Editing an antibody Fv against a SnoaL-like domain protein

The target is a SnoaL-like domain-containing protein from Paenisporosarcina: MKNQLTLIVAAKWQQYWNERNIDGLLKLTDEHVEVVDDKESNFGLQSLVKRIIRTGMTLKTLNSYVKEEKLVLKHRGIWKSDDGLVIKEAMIYSYIIMKNGKVAYLKQFECPEDAEAESGISIPIETKSTLSSYNT

The starting Fv, numbered sequentially along each chain: VH: QVQLQQSGPELEKPGASVKISCKASGYTFTDYLMNWVKQSHGKSLEWIGLIYPKLDATSYNQKFRGKATLTVDKSSSTAYMDLLSLTSEDSAVYFCARADIDTFAMDYWGSGTPVTVSS VL: DIELTQSPAIMSASPGEKVTMTCSASSSLDYIHWYQQKSGTSPKRWIYDTSNLASGVPGRFSGSGSGNSYSLTISSVEAEDDATYYCQQTLLFPSTFGSGTKVEIK

Modelled complex:
């Protein structure tokens, strides 16, 4: 099923992001990828590399939501200083669109309602709290 | 001012390894990309790869994967390139070059490190 | 990989002549960079983002182009312009250079 392949690619893409593995990310990314920064679309692999380089953020994926070629990854974003001190944590929602098994679109949100509105994918709130209760 | 000081010439036998250094000064080392470029005997320049010191993020030309390894020491503002399993085809001048992260254009270059692999 | 084809490979010019060299890309690009290298020295950034002169580059140099075709022009060559000029693209990975245009004065 395409949903399973989409999730596998997204998990590898996320792993490479956290490892700062530019080459791994580029292999999983469409040559004409659209990377949205605020209201401005930027195109091409250099735009993705710029996003990776300019953010000090790593992402701990909590949940994944898939609808056909679209997905939203719910993450805990972690920003660290140059000496490794955690300076910020926030919930981040990565809206990703796949094309031919590769990432072709990336837009990140802090607001789940905005991610839901733009993706058309329903994003449940507090799912982790419920899951943690069953797994203790 | 910005300077990139590279280690001196290397003469090696086939199968050996070499580690080339590039010490940066005059700027914030972690704010710029460091590229490595090969130039063989009056031939065109070949991009080997880059490293972003702040994140240890690397990208390699596929031709040099398994041949070259890029690292940094942030405390000494020094970039390194290891060349493994040397052959005569590795004989060249190797440059480090700083790049601005907005354009990826190489604005300052090291003096070059000649590597000669005897046959 | 993006191939950059530079033409001509070698040219001769007398002082005062206008010189134009080209860099052709195998795929459409948004911009390219140019480097000057004199014999026995490191390359220097000469023109970046197609048309912006690097600091200290004489005004007789200019860059132009778009898409698949770019050029470097020297309006009136001088003896110090004797060098090899390389184009580079940095938009796609791996980054690639052209094979160079060697300019010989006199």
């Amino acid at each position: 099923m395409k949903n399973q392949l989409t999730l596998i690619v997204a998990a590898k893409w996320q792993q490479y992001w956290n490892e700062r593995n530019i080459d791994g990310l580029l292999k999983l990314t469409d040559e004409h990828v659209e990377v949205v920064d605020d209201k401005e679309s930027n195109f091409g692999l250099q735009s993705l590399v710029k996003r990776i380089i300019r953010t000090g953020m790593t992402l701990k994926t909590l949940n994944s939501y898939v609808k056909e070629e679209k997905l939203v990854l719910k993450h805990r974003g972690i920003w660290k200083s140059d000496d490794g001190l955690v300076i910020k944590e926030a919930m981040i929602y990565s809206y990703i669109i796949m094309k031919n098994g590769k990432v072709a679109y990336l837009k990140q949100f802090e607001c789940p309602e905005d991610a839901e509105a733009e993706s058309g994918i329903s994003i449940p709130i507090e799912t982790k709290s419920t899951l943690s209760s069953y797994n203790t | 001012q910005v300077q990139l000081q590279q280690s001196g010439p290397e003469l090696e036998k086939p199968g050996a390894s070499v580690k080339i250094s590039c010490k940066a000064s005059g700027y914030t080392f972690t704010d710029y990309l460091m590229n490595w470029v090969k130039q063989s005997h009056g031939k065109s320049l070949e991009w080997i790869g880059l490293i972003y010191p702040k994140l240890d993020a690397t990208s390699y030309n596929q031709k040099f994967r398994g041949k070259a390894t890029l690292t940094v020491d942030k405390s000494s503002s020094t970039a390194y390139m290891d060349l493994l399993s040397l052959t005569s085809e590795d004989s060249a001048v190797y440059f480090c070059a700083r790049a601005d992260i907005d354009t990826f254009a190489m604005d300052y270059w090291g003096s070059g490190t000649p590597v000669t692999v005897s046959s | 990989d993006i191939e950059l084809t530079q033409s001509p490979a070698i040219m001769s010019a007398s002082p005062g002549e206008k010189v134009t060299m080209t860099c052709s890309a195998s795929s459409s690009l948004d911009y390219i960079h140019w480097y000057q290298q004199k014999s026995g020295t490191s390359p220097k950034r000469w023109i970046y983002d197609t048309s912006n002169l690097a600091s200290g580059v004489p005004g007789r140099f200019s860059g132009s182009g778009s898409g698949n075709s770019y050029s470097l022009t020297i309006s009136s060559v001088e003896a110090e312009d004797d060098a090899t000029y390389y184009c580079q693209q940095t938009l796609l990975f791996p980054s690639t250079f052209g094979s160079g245009t060697k300019v010989e004065i006199k």

Every structure and binding outcome here is a computational prediction, and none comes from an experiment.

The heavy-chain T58E mutant is predicted to bind about as well as the starting design. In CDR-H2, threonine and glutamate alike only graze target R20, I22 and D23, so the new charge finds no partner. Light-chain L91 gains a backbone hydrogen bond with target Q46, and light-chain L92 meets target E31, but with no net benefit. The edit is not kept.

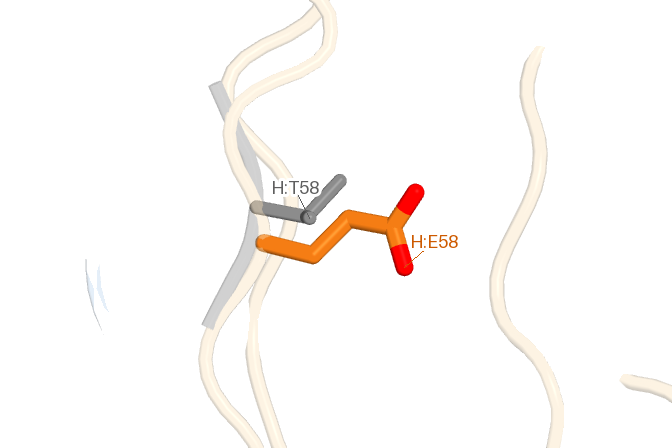
Heavy-chain T58E has no target residue near enough to draw; in the close-ups, old side chains are gray, new ones orange and target residues blue. Each close-up shows one of several predicted models, with close polar atoms joined by dashes; the discussion ignores those that don't recur across predictions.

Under heavy-chain I101T, the predicted affinity moves upward. This CDR-H3 isoleucine rests against target I53. Threonine keeps that contact and adds a backbone hydrogen bond to target R54. A smaller, more polar branched residue probably suits a spot where a hydrophobic side chain adjoins a charged one. This becomes the best design so far.

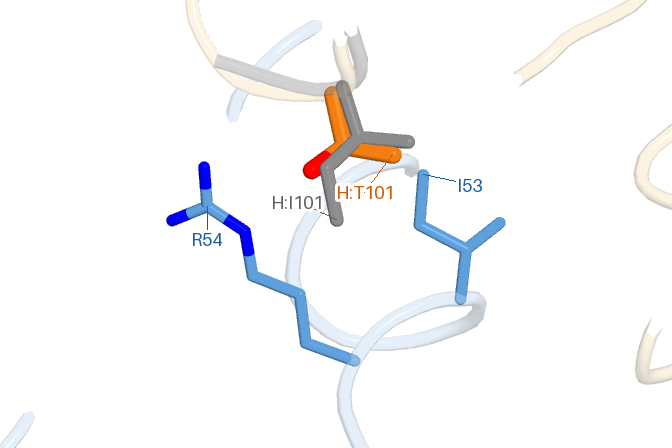
Heavy-chain I101T with target I53 and R54.

Per the model, heavy-chain A57L+D102N with light-chain F93L probably impairs recognition severely. The mutant cannot be placed reliably, so we have only the old contacts to go on. Heavy-chain A57 sits against target R20 and I22, heavy-chain D102 forms a salt bridge with target R54, and light-chain F93 covers target L26, L45 and V49. Crowding, lost charge or a smaller hydrophobic surface could each be responsible. The edits are discarded.

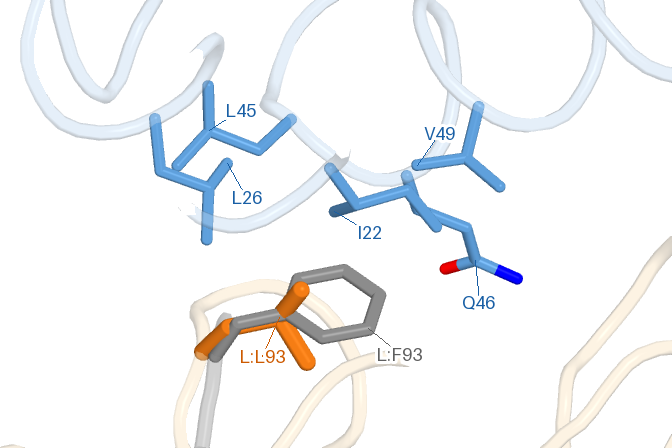
Light-chain F93L with target I22, L26, L45, Q46 and V49.

Given heavy-chain L33N, predicted binding drops sharply, and no dependable complex emerges. This CDR-H1 leucine only brushes target I53, so direct contact hardly explains the loss. My guess is that it supports the neighbouring loops, or that a polar amide is unwelcome beside the target's hydrophobic surface. Leucine stays.

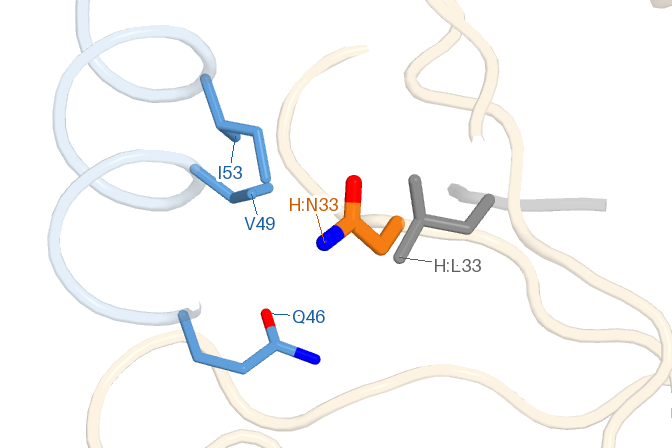
Heavy-chain L33N with target Q46, V49 and I53.

The mutant combining heavy-chain Y52L+T101I and light-chain Y31H is predicted to bind worse than the best design so far, and its placement is uncertain. It removes an aromatic ring from target I53, replaces the light-chain tyrosine that hydrogen-bonds to target Q46, and undoes the helpful threonine. That reversal plausibly contributes, but the other edits cannot be judged separately. None is retained.

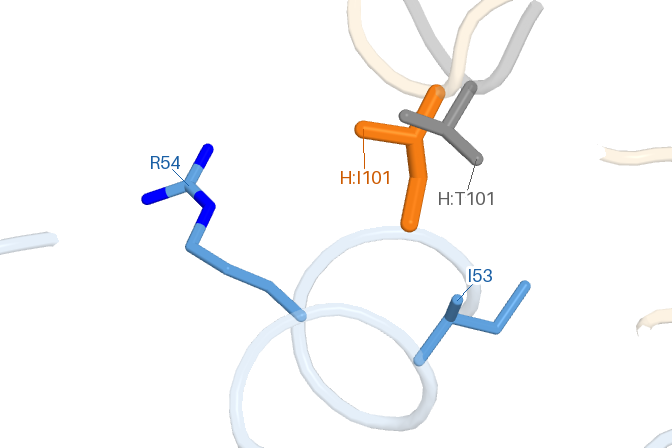
Heavy-chain T101I with target I53 and R54.

Under heavy-chain T58E+D102N and light-chain L92Q+F93L, the computed affinity falls a long way, with no trustworthy binding mode. Heavy-chain T58E was harmless alone, and light-chain L92Q puts an amide where leucine met target L45. The remaining pair, which neutralises the partner of target R54 and shrinks the CDR-L3 ring, also appeared in an earlier large loss. That makes those two suspects without separating them, and the set is dropped.

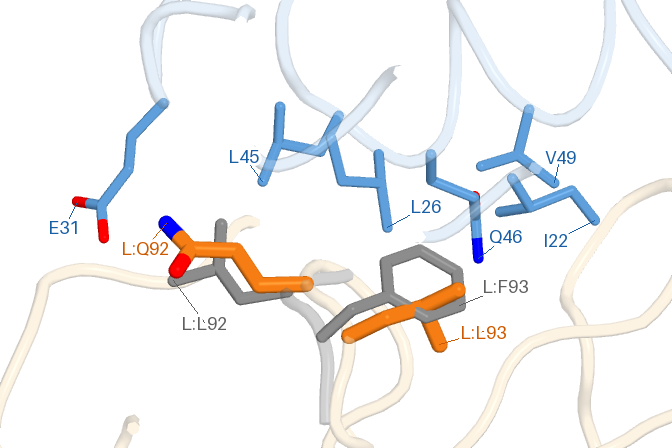
Light-chain L92Q+F93L, laid onto the earlier design's pose, with target I22, L26, E31, L45, Q46 and V49.

Heavy-chain T30R+Y52F with light-chain Y31D probably enhances recognition, according to the model. Heavy-chain T30 in CDR-H1 had no stable contact, whereas arginine reaches target D82 and forms a salt bridge. Heavy-chain F52 still lies against target I53, so the hydroxyl seems unnecessary. Light-chain D31 gives up the tyrosine's hydrogen bond to target Q46. The salt bridge is a tempting explanation, but nothing isolates it. All three edits enter the best design so far.

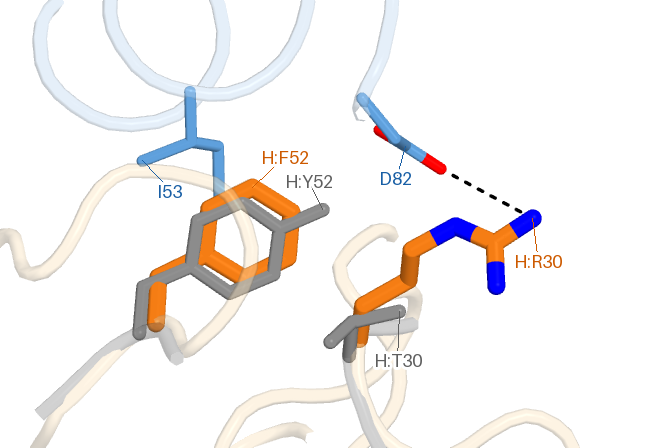
Heavy-chain T30R+Y52F with target I53 and D82.

With heavy-chain L50A+T58F+T101I+D102T, predicted binding drops steeply and the complex is poorly defined. Heavy-chain L50 and T58 made only glancing contacts around target I22, although trimming the leucine might leave a cavity. The CDR-H3 edits replace the residues whose backbones hydrogen-bond to target R54 and K50, and remove the aspartate's charge. The damage cannot be apportioned, and nothing is carried forward.

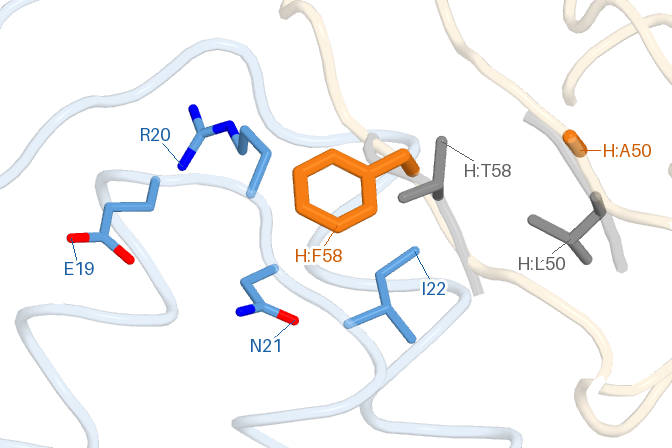
Heavy-chain L50A+T58F with target E19, R20, N21 and I22.

The heavy-chain T101P plus light-chain L92A mutant is predicted to bind far worse. Proline loses the threonine's contact with target I53 and its hydrogen bond to target R54, and merely skims target K50. Light-chain A92 no longer reaches target L45. Heavy-chain L33 and F104 move onto target I53, while heavy-chain L55 leaves it and heavy-chain D102 loses its salt bridge. Proline, rigid and lacking a backbone NH, may be distorting CDR-H3, though it is not tested alone. Both edits are set aside.

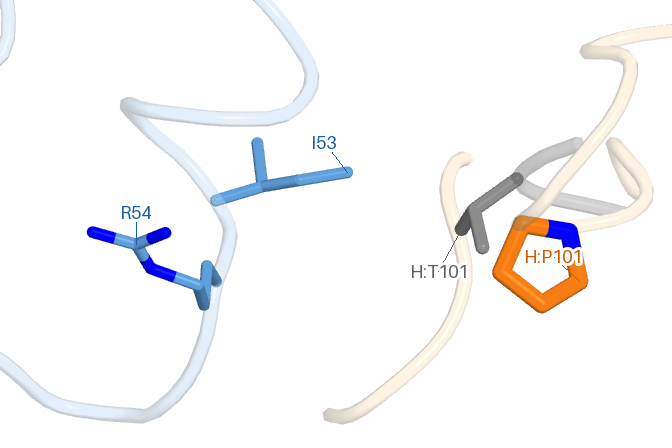
Heavy-chain T101P with target I53 and R54.

Under heavy-chain T58R and light-chain L92N, the modelled affinity rises. Where threonine made passing contact, heavy-chain R58 forms backbone-to-backbone hydrogen bonds with target R20 and I22. These do not use the guanidinium, so any benefit may come from how the loop sits. Light-chain N92 leaves target L45 and just grazes target Q46, which suggests the leucine was dispensable. The pair joins the best design so far.

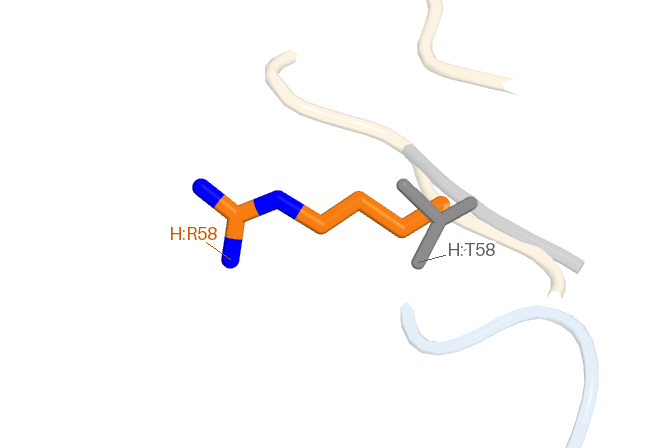
Heavy-chain T58R, with no target residue close enough to be drawn.

Per the model, light-chain D30W probably leaves recognition intact. The CDR-L1 aspartate scarcely reached target Q46, while tryptophan spreads across target Q46, S47 and K50. Heavy-chain D102 gains a salt bridge with target K50, and light-chain L91 and N92 close against target Q46. The contacts do not explain why this brings no gain; perhaps covering polar residues costs as much in desolvation as it returns. Aspartate stays.

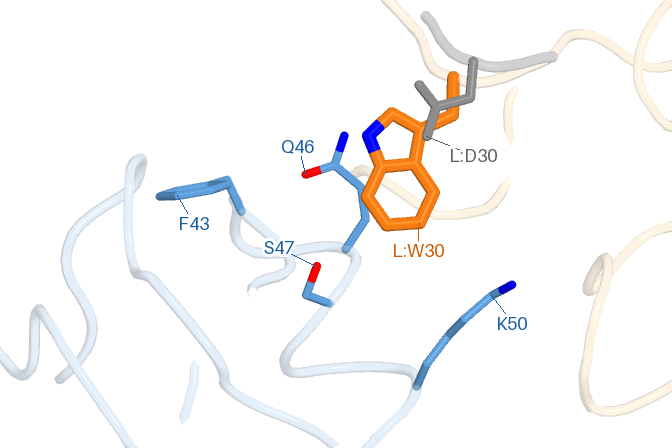
Light-chain D30W with target F43, Q46, S47 and K50.

Given heavy-chain R58I+S59P+F104I and light-chain L91G, predicted binding falls heavily, and the Fv settles elsewhere. Heavy-chain position 58 loses its backbone bonds, and position 59 its hydrogen bond to target D23. Heavy-chain residue 104 leaves target V49 and I53 for K2 and Q4, while light-chain residue 91 leaves target K50 and drifts near N3, L7 and V66. These new contacts probably reflect loss of the original site more than a useful alternative. The mutant is discarded.

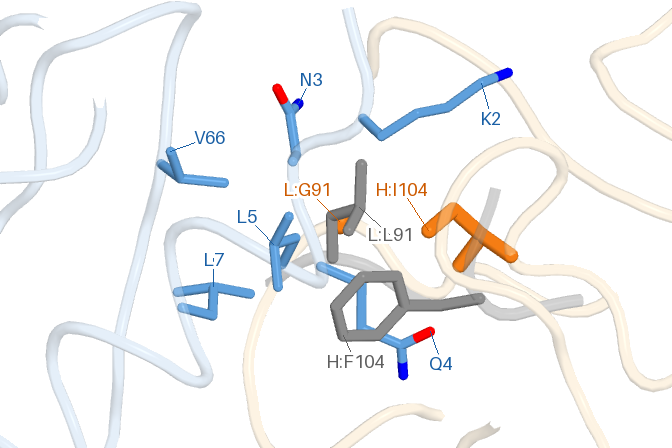
Heavy-chain F104I and light-chain L91G, with the old binder laid onto the new pose, beside target K2, N3, Q4, L5, L7 and V66.

The heavy-chain D56A plus light-chain D30N mutant is expected to bind about as well as the best design so far. Heavy-chain residue 56 loses a faint contact with target E19 and R20, and light-chain residue 30 trades a slight touch on target Q46 for one on F43. Both aspartates appear peripheral, with charges that matter little. Neither edit is adopted.

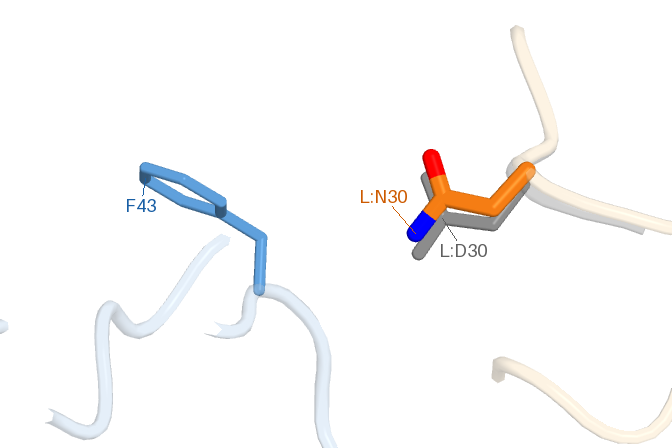
Light-chain D30N, with the old binder laid onto the new pose, beside target F43.

Under heavy-chain R30A+F52I+D56T and light-chain N92G, the predicted affinity goes up. Heavy-chain I52 touches both target I22 and I53, where phenylalanine reached only I53, and light-chain F93 adds contact with target Q46. The other three new residues make no lasting contact. The salt bridge to target D82 disappears, as does the bond from heavy-chain T101 to target R54, so neither is essential here. Better hydrophobic fit at heavy-chain position 52 is a reasonable but untested explanation. All four edits pass into the best design so far.

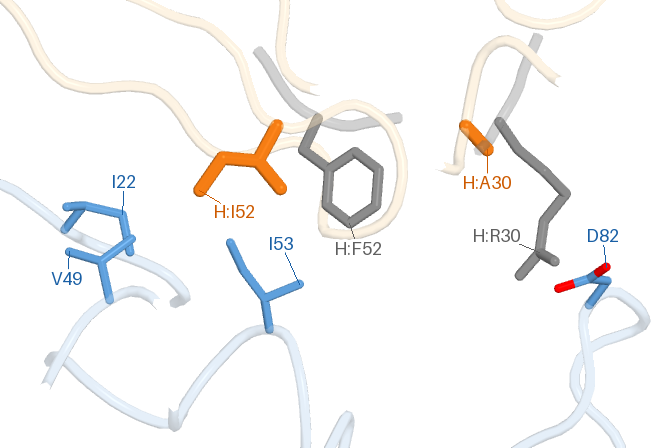
Heavy-chain R30A+F52I with target I22, V49, I53 and D82.

Heavy-chain L55V+S59F with light-chain L91P+F93M probably impairs recognition greatly, and the model finds no convincing placement. Heavy-chain L55 had nestled against target R20, I52 and I53, which valine may be too short to span, and phenylalanine cannot supply the serine's bond to target D23. In the light chain, proline may disrupt the backbone pairing with target Q46, and methionine removes the ring over target L26, L45 and V49. Any of these could hurt, and none is kept.

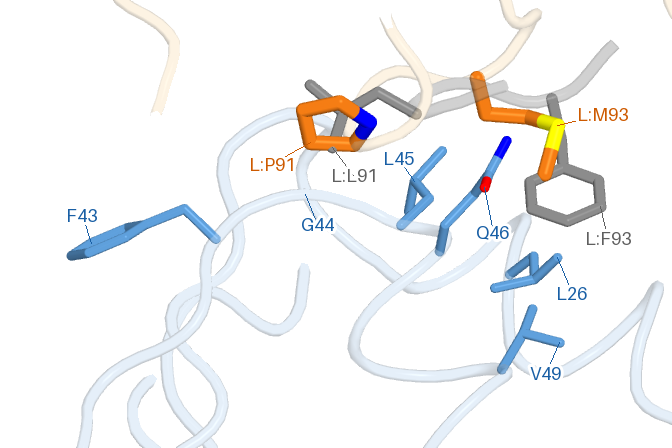
Light-chain L91P+F93M with target L26, F43, G44, L45, Q46 and V49.

With heavy-chain S59L, predicted binding drops. Serine sits against target I22 and hydrogen-bonds to target D23. Leucine touches both and reaches target L26 too, but the hydrogen bond is gone and heavy-chain A57 loses its hold on target I22. The extra bulk probably displaces CDR-H2 while putting a nonpolar group against a carboxylate. Serine stays.

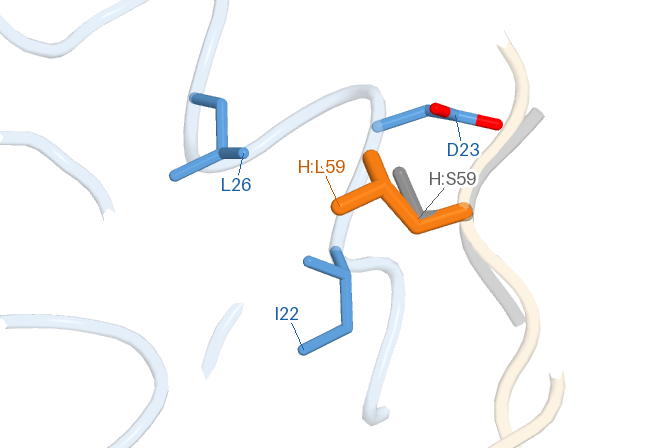
Heavy-chain S59L with target I22, D23 and L26.

The heavy-chain L55I+D102N+F104P mutant is predicted to bind far worse, with no reliable pose. It changes the shape of the leucine against target I52 and I53, neutralises the aspartate beside target K50, and replaces the ring lying along target Q46, V49 and K50 with proline. Losing that ring while constraining CDR-H3 seems costly, but the edits are again confounded. They are not carried forward.

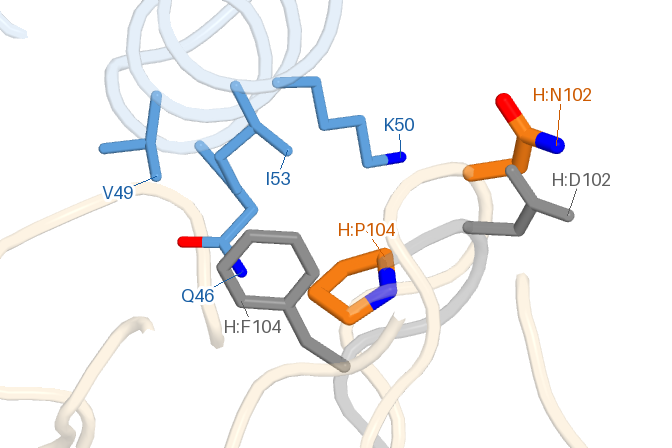
Heavy-chain D102N+F104P with target Q46, V49, K50 and I53.

The best design overall carries heavy-chain T30A+Y52I+D56T+T58R+I101T and light-chain Y31D+L92G. It is predicted to bind far better than the start, with a confidently modelled interface.

Its sequence is: VH: QVQLQQSGPELEKPGASVKISCKASGYTFADYLMNWVKQSHGKSLEWIGLIIPKLTARSYNQKFRGKATLTVDKSSSTAYMDLLSLTSEDSAVYFCARADTDTFAMDYWGSGTPVTVSS VL: DIELTQSPAIMSASPGEKVTMTCSASSSLDDIHWYQQKSGTSPKRWIYDTSNLASGVPGRFSGSGSGNSYSLTISSVEAEDDATYYCQQTLGFPSTFGSGTKVEIK

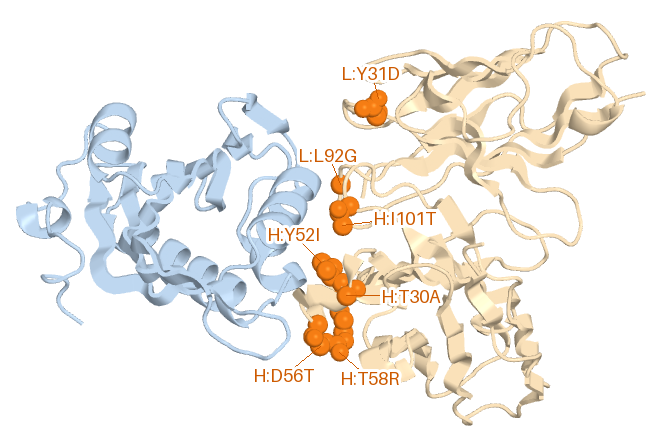
The whole final complex, with the target pale blue, the binder pale orange and side chains that differ from the start as orange spheres.

The predictions favor a binder that covers the target's hydrophobic helical surface, formed by I22, L26, L45, V49, I52 and I53. Aliphatic heavy-chain I52 and L55, small A57 and compact, polar T101 serve the side around target I22 and I53. The rings of heavy-chain F104 and light-chain F93 flank target V49. Every mutant replacing either ring is predicted to fare much worse, as is every one replacing heavy-chain D102, though always alongside other edits.

At the polar rim, the predictions favor well-placed hydrogen bonds. Target D23 is met by small, polar heavy-chain S59, the backbone of heavy-chain Y60 and a salt bridge from heavy-chain R65. Target Q46 bonds to light-chain T90 and the backbone of light-chain L91, and target K50 to the backbone of heavy-chain D102. Positions 30 in both chains, heavy-chain 56 and light-chain 92 tolerate varied side chains.

The clearest things to avoid, on the predictions for single edits, are asparagine in place of heavy-chain L33 and leucine in place of heavy-chain S59. Prolines in the contacting loops and several simultaneous changes to the central residues also accompany large predicted losses. Added contact alone is not enough: tryptophan at light-chain position 30 touches more of the target and brings no predicted gain.